# Minibinder design against dephospho-CoA kinase from Eubacteriales

Target sequence: MKVAITGGIGSGKSTVSDMLRKMGKTVYDADKINAELLTDESYLEKLRANFPEAFTGGELDKKKLAETIFSSDEKRLLLNSIAHPAILSKIEALDNCYVEVPLLSESGAEKLFDKVVVVLAPRWMKIDRIMKRNGLSEEQALRIINAQATDADRIKNGYYSLSNSGDFDDLEWQVEKLAKVFPI

Starting binder: MSEREREIREIQIAVFAESILGFFSDFDDFVDRVFEELGYSDPEFRERNKDVIVEAYLRILKFFYN

Computed backbone of the complex, before any changes:
């Protein structure tokens, strides 16, 4: 079984992932997916063929790649056309795990998962977490949260939800209950 | 290009490097990740440049999420 964990910035997705890891569950995040992609020679060959300027001594230079796509929308779209299928292929091959997918609906990855868990939090709490974790003003945090989908937009039929009230023990209890439902 | 403009561009590129995975990128601690990647620990420099990071992040949402 493969389970997606989704939710907006400041909802507590990483807290939920850490709780699951403490229970002995395998949770993939962006860093772990990226690490696996960077060992995939087929993926690296495609990057080299399309972005030779991003390779130094046969190795990918992430800063040069970022500079290239920052400067050109066309090159950004080209990278997406290579990276997105590669990410989906890595996720499709996973089993017996959870995967963090911040923008699940937008990614087209929903169909790759047997179950979806949405981490929900009150708007005031998401603003506060964004401010504290990133050292931002309330105005800056509002600009970020308003640029993303609402929690209402993330809720769909058949999804499971976790309600993050800010009480760590309550959230942990919900995660424990939910984890017992899934044969992971 | 001026020193300030070069500084801003370096920060913008670092934000993009953190977002290369697009729809799967984690932005919960994106300000700290950027400054740590760049090796900046000076609180005054960080405070001066938070708006640059916020604007770059909002631009990424346009490129990757919309």
């Amino acid at each position: 079984m493969k389970v997606a964990i989704t939710g907006g910035i400041g909802s507590g997705k990483s807290t939920v992932s850490d709780m699951l890891r403490k229970m002995g569950k395998t949770v993939y995040d962006a860093d772990k997916i990226n690490a696996e992609l960077l060992t995939d020679e087929s993926y690296l060959e495609k990057l080299r063929a399309n972005f030779p300027e991003a390779f130094t001594g046969g190795e990918l230079d992430k800063k040069k790649l970022a500079e290239t796509i920052f400067s050109s929308d066309e090159k950004r779209l080209l990278l997406n056309s290579i990276a997105h299928p590669a990410i989906l292929s890595k996720i499709e091959a996973l089993d017996n795990c959870y995967v963090e997918v911040p923008l699940l609906s937008e990614s087209g990855a929903e169909k790759l998962f047997d179950k979806v868990v949405v981490v929900l939090a009150p708007r005031w709490m998401k603003i506060d977490r964004i401010m504290k974790r990133n050292g931002l003003s309330e105005e800056q945090a509002l600009r970020i949260i308003n640029a993303q989908a609402t929690d209402a937009d993330r809720i769909k039929n058949g999804y499971y939800s976790l309600s993050n009230s800010g009480d760590f023990d309550d959230l942990e209890w919900q995660v424990e209950k939910l984890a017992k439902v899934f044969p992971i | 290009m001026s020193e300030r403009e070069r500084e801003i561009r370096e920060i913008q590129i670092a934000v993009f490097a953190e977002s290369i995975l697009g729809f799967f990128s984690d932005f919960d601690d994106f300000v700290d990740r950027v400054f740590e990647e760049l090796g900046y620990s000076d609180p005054e420099f960080r405070e001066r440049n938070k708006d640059v990071i916020v604007e770059a992040y909002l631009r990424i949402l346009k490129f990757f999420y919309n």

All structures and binding outcomes here are computed predictions, not measurements.

## 1. Arg33Tyr, Gly39Arg and Lys50Arg

This mutant is predicted to bind more weakly than the starting binder. In helix 2, Tyr33 gives up a salt bridge to target Asp31, while loop position 39 stays off the interface. Arg50 in helix 3 keeps lysine's contacts and adds a hydrogen bond to the target's Asn134 backbone. Binder Phe23 loses its backbone hydrogen bond to target Leu103. No one replacement can be blamed.

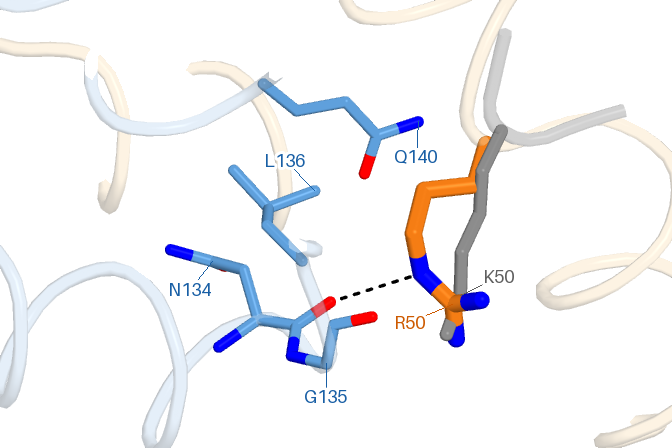
Lys50Arg near target Asn134, Gly135, Leu136 and Gln140, with the old side chain gray, the new one orange and target residues blue. Only one of the repeated predictions is pictured each time, with dashes for its possible hydrogen bonds; the text follows the consensus of the predictions, so the two can differ.

## 2. Phe16Tyr

Phe16Tyr is predicted to impair binding. Either ring packs from helix 1 against target Ile69 and Phe70, and the added hydroxyl finds no steady hydrogen bond. The cost may lie further away, where binder Phe23 loses contact with target His84 and its backbone bond to Leu103.

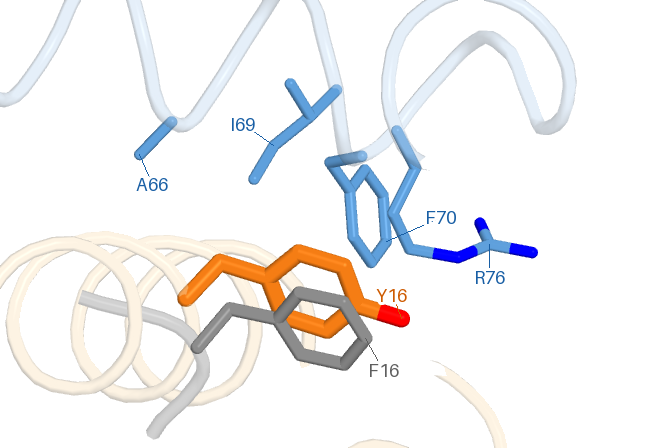
Phe16Tyr beside target Ala66, Ile69, Phe70 and Arg76.

## 3. Ser25Thr, Asp28Asn and Arg59Ala

Together, these replacements are predicted to diminish binding. In the loop after helix 1, Thr25 gains hydrogen bonds to target Asp31. Neutral Asn28 still meets target Arg133 and Asn134 but cannot form aspartate's salt bridge to the arginine. In helix 3, Ala59 no longer reaches target Phe70. The backbone bond to target Leu103 also disappears, and these losses may outweigh the gains.

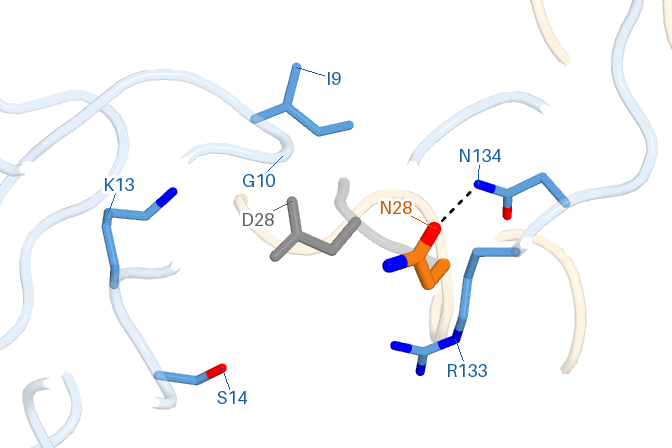
Asp28Asn among target Ile9, Gly10, Lys13, Ser14, Arg133 and Asn134.

## 4. Glu10Asp

The Glu10Asp mutant is expected to be a weaker binder. Glutamate in helix 1 only grazes target Lys63, and the shorter aspartate makes no lasting contact. Packing increases elsewhere, so the contacts do not readily explain the result. Aspartate's poorer fit to helices might contribute.

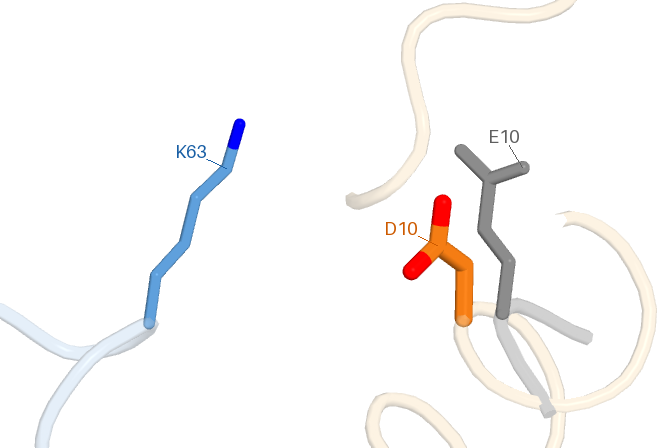
Glu10Asp near target Lys63.

## 5. Asp29His

By the model, Asp29His makes the design less likely to bind. This loop position trades a salt bridge with target Arg133 for a hydrogen bond with target Asp31, and binder Phe23 lets go of target Leu103. A negative charge probably suits this spot beside arginine better than a mostly neutral ring.

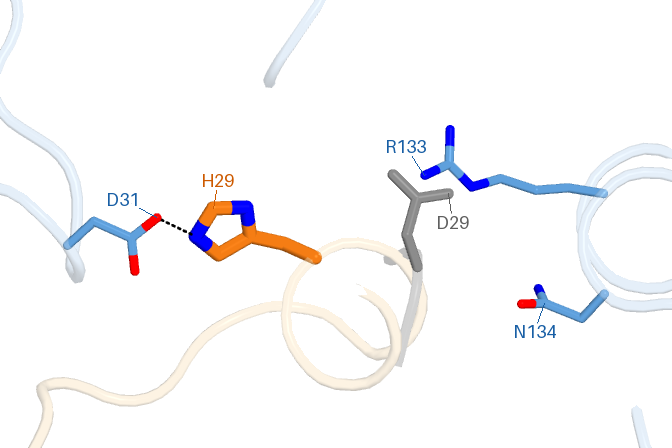
Asp29His with target Asp31, Arg133 and Asn134.

## 6. Glu55Trp

Glu55Trp is predicted to weaken binding. The helix 3 glutamate pairs with target Arg143, whereas tryptophan lies against target Phe70. Binder Asp28 also loses its salt bridge to target Arg133, and binder Arg59 comes close to the like-charged target Arg76. Aromatic packing seems a poor exchange for the original charge pairing.

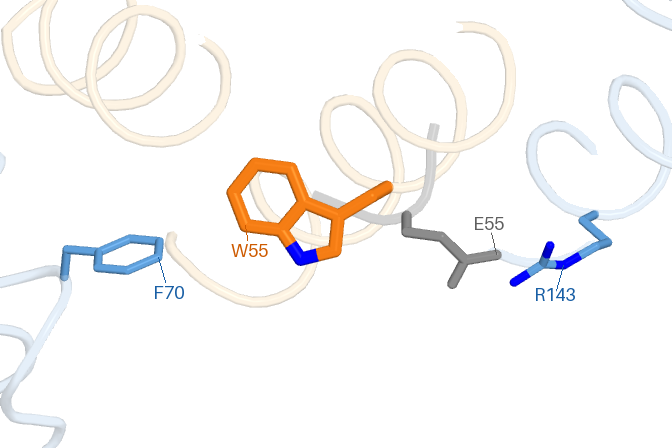
Glu55Trp with target Phe70 and Arg143.

## 7. Arg33Met

Binding is predicted to diminish with Arg33Met. Like tyrosine earlier, uncharged methionine cannot form the salt bridge to target Asp31 and finds no other partner. Binder Leu21 also shifts away from target Ala30, and binder Ile13 from target Ala66. The missing charge, the rearrangement or both could be responsible.

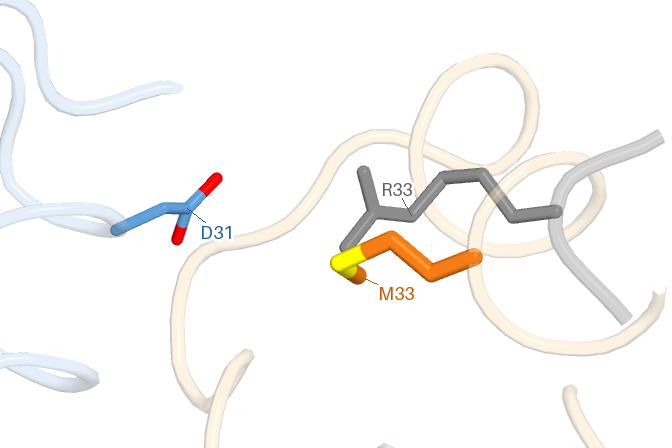
Arg33Met near target Asp31.

## 8. Val54Ile

Val54Ile is predicted to improve binding, and this mutant becomes the working design. Valine in helix 3 rests on target Leu136 and Gln140. Isoleucine, one carbon larger, keeps both and reaches target Arg143, which also gains a salt bridge from binder Asp51. A fuller fit probably accounts for the gain. Binder Asp28 and Arg33 lose their salt bridges to target Arg133 and Asp31, so neither pairing appears indispensable.

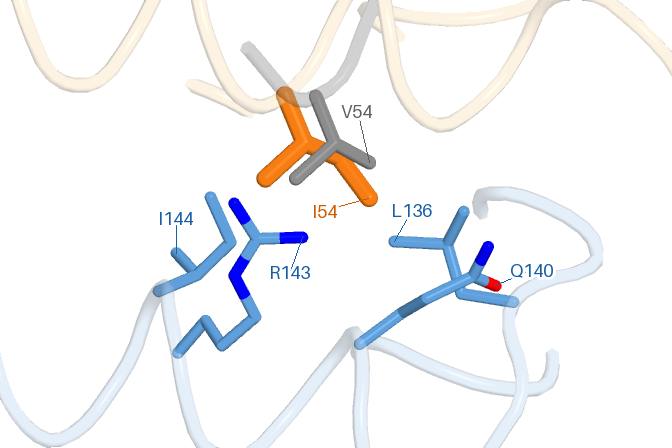
Val54Ile against target Leu136, Gln140, Arg143 and Ile144.

## 9. Ala17Glu

Ala17Glu is expected to give a much weaker binder than the working design. Alanine in helix 1 sits against target Lys62. Glutamate touches both Lys62 and Lys63 but forms a salt bridge with neither, while binder Ile13, Ile20 and Leu21 each lose some packing. The larger side chain may disturb how the helix seats, despite its complementary charge.

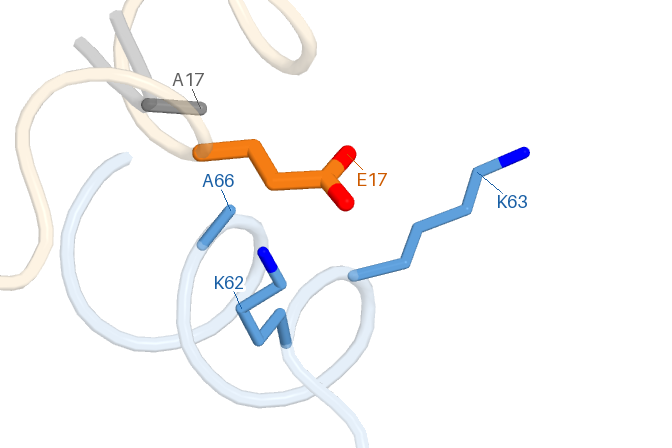
Ala17Glu beside target Lys62, Lys63 and Ala66.

## 10. Phe16Tyr with Ile54 in place

On this background, Phe16Tyr is predicted to impair binding severely. The ring keeps target Ile69 and Phe70 and adds Ala66, so local packing does not explain the drop. Binder Phe23 again loses its backbone bond to target Leu103, this time along with its packing there, which suggests an indirect effect on the loop.

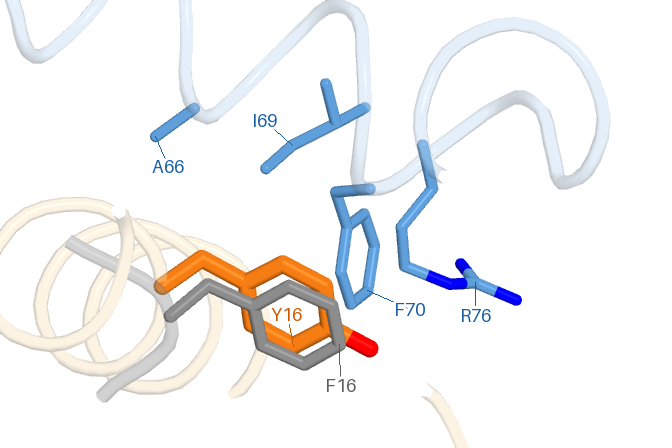
Phe16Tyr with target Ala66, Ile69, Phe70 and Arg76.

## 11. Phe16Tyr, Phe23Pro and Glu47Lys

This combination is predicted to strengthen binding, and all three replacements join Ile54 in the working design. Tyr16 covers target Ile69 and Phe70 as phenylalanine does, and position 47 in helix 3 remains off the interface. Pro23 keeps the loop's packing on target His84, Leu103, Glu106 and Ser107, as well as the backbone bond to Leu103. Binder Ser19 gains hydrogen bonds to target Arg76, and binder Asp28 pairs with target Lys13.

Proline restricts backbone motion and may steady a loop that shifts when Tyr16 is introduced alone. Neither Pro23 nor Lys47 is tested separately, however, so the credit belongs to the set.

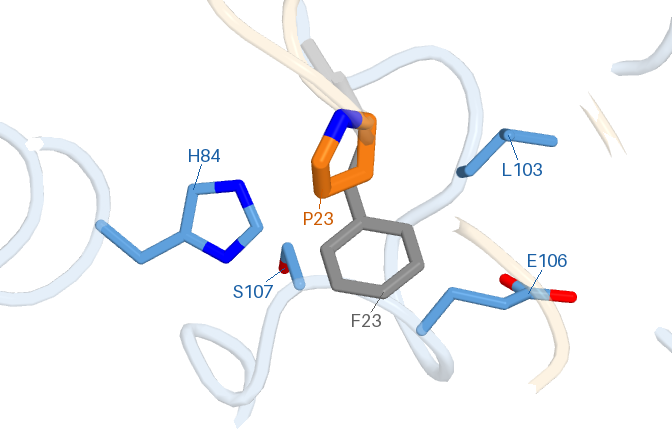
Phe23Pro against target His84, Leu103, Glu106 and Ser107.

## 12. Gln12Phe, Arg59Trp and Phe63Glu

The model rates this mutant far less likely to bind. Phe12 keeps glutamine's contact with target Phe70, and Trp59 settles on target Arg76, where arginine only brushes Phe70 and Asp73. Near the end of helix 3, Glu63 swaps packing across target Asp73, Arg76 and Leu77 for a salt bridge to Arg76. Binder Ser19 loses its bonds to that arginine. The new charge pair may not make up for these losses, though the replacements cannot be separated.

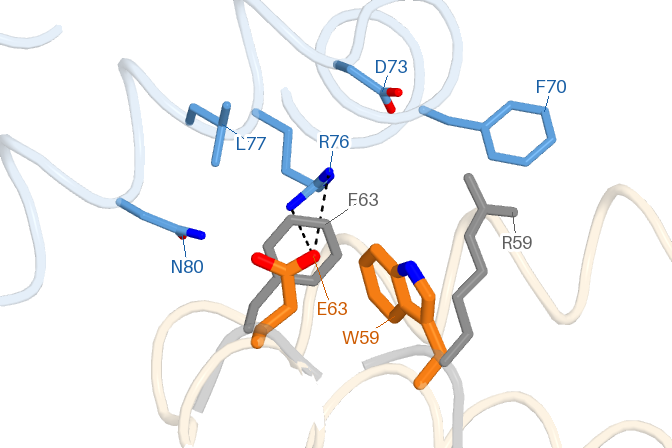
Phe63Glu and Arg59Trp near target Phe70, Asp73, Arg76, Leu77 and Asn80.

## 13. Gln12Val, Ser25Met and Asp32Ser

A large loss of binding is predicted for these replacements. Val12 in helix 1 no longer reaches target Phe70, and Ser32 in helix 2 drops a faint contact with target Arg133 and Asn134. Met25, like serine, only skims the target around Ala30 and Pro102. Binder Ser19 releases target Arg76 and binder Pro23 leaves target His84, so the damage may be spread across the interface.

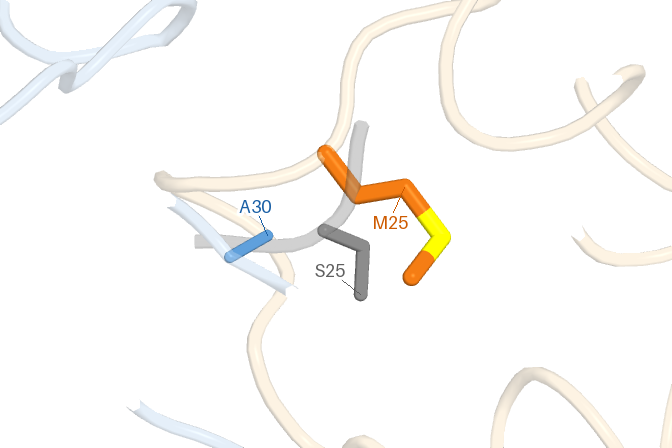
Ser25Met near target Ala30.

## 14. Glu18Leu, Val31Ser and Asp51Met

This mutant is expected to be a far weaker binder. Leu18 forfeits helix 1's salt bridge to target Lys62. Ser31 in helix 2 adds a hydrogen bond to target Asn134 but loses valine's packing on Leu136. Met51 touches target Gln140 without aspartate's hydrogen bond, and binder Ser19 again parts from target Arg76. Each replacement removes an interaction suited to its partner, so all may contribute.

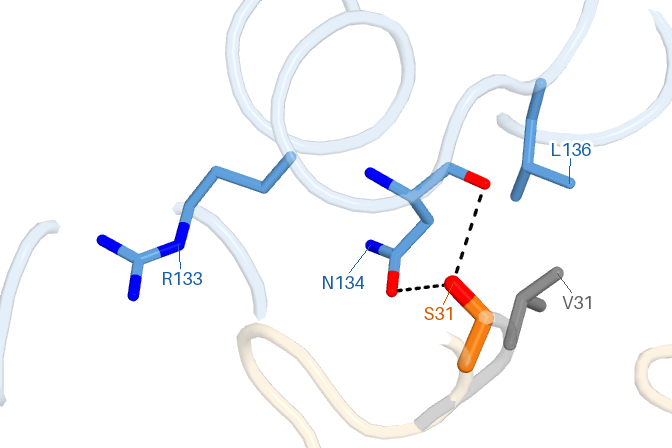
Val31Ser with target Arg133, Asn134 and Leu136.

## 15. Tyr57Phe, Arg59Tyr and Ile60Val

These helix 3 replacements are predicted to diminish binding sharply. Without the hydroxyl, Phe57 cannot hydrogen-bond to target Gln148, and it moves from target Ile144 to Ile9. Tyr59 and Val60 lose their predecessors' light contacts around target Phe70, Asp73 and Arg76. The bonds from binder Ser19 to target Arg76 vanish too. The hydroxyl plausibly matters, but its effect is not isolated.

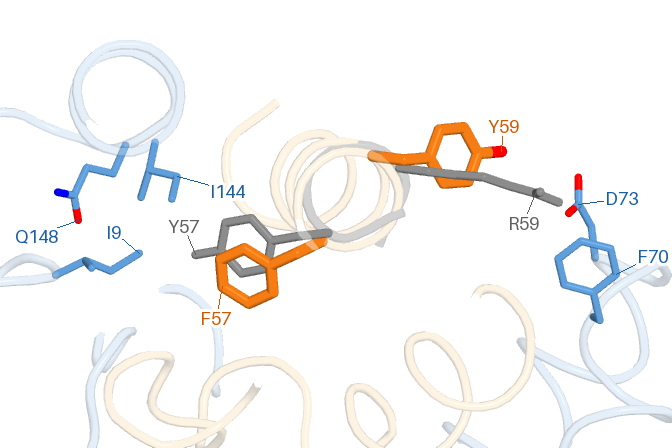
Tyr57Phe and Arg59Tyr with target Ile9, Phe70, Asp73, Ile144 and Gln148.

## What the predictions favor for this target

The best design is mutant 11, carrying Phe16Tyr, Phe23Pro, Glu47Lys and Val54Ile. It is predicted to bind far better than the starting binder, with a confidently modelled interface.

Final binder: MSEREREIREIQIAVYAESILGPFSDFDDFVDRVFEELGYSDPEFRKRNKDVIIEAYLRILKFFYN

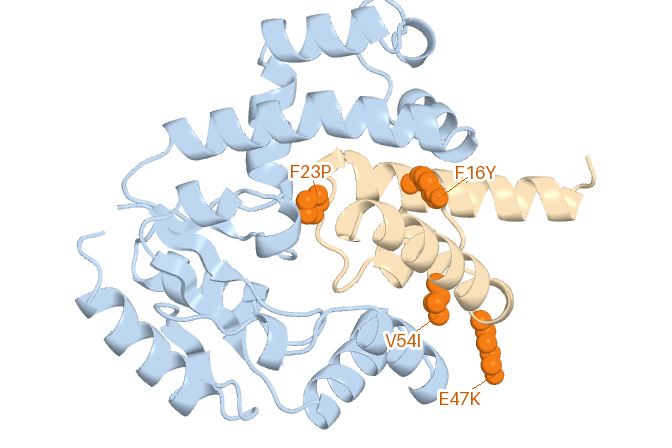
The final complex, with the target pale blue, the binder pale orange and side chains that differ from the start as orange spheres.

Along binder helix 1, the predictions favor Ile13 and an aromatic ring at 16 over the target's Ala66 to Phe70 patch. Small Ala17 and acidic Glu18 suit target Lys62, and Ser19 supplies hydrogen bonds to target Arg76. Tyr16 is favored only in company with Pro23 and Lys47.

In the following loop, they favor Pro23 with its backbone bond to target Leu103, nonpolar Phe24 against target Ile87, Ile91 and Val101, and aspartates at 28 and 29 facing target Lys13 and Arg133. The backbone of binder Phe30 and Val31 holds target Asn134.

In helix 3, they favor nonpolar Ile54 against target Leu136, with Asp51, Glu55 and Tyr57 as polar partners for target Gln140, Arg143 and Gln148. Aromatic Phe63 covers target Arg76 and Leu77. Support for several of these positions comes only from modelled contacts or combined replacements.

The predictions argue against glutamate at binder position 17, aspartate at 10, methionine at 33, and giving up the acids at 29 or 55. Losing the hydrogen bonds to target Leu103 or Arg76 repeatedly accompanies weaker predicted binding, even when a replacement gains contacts of its own.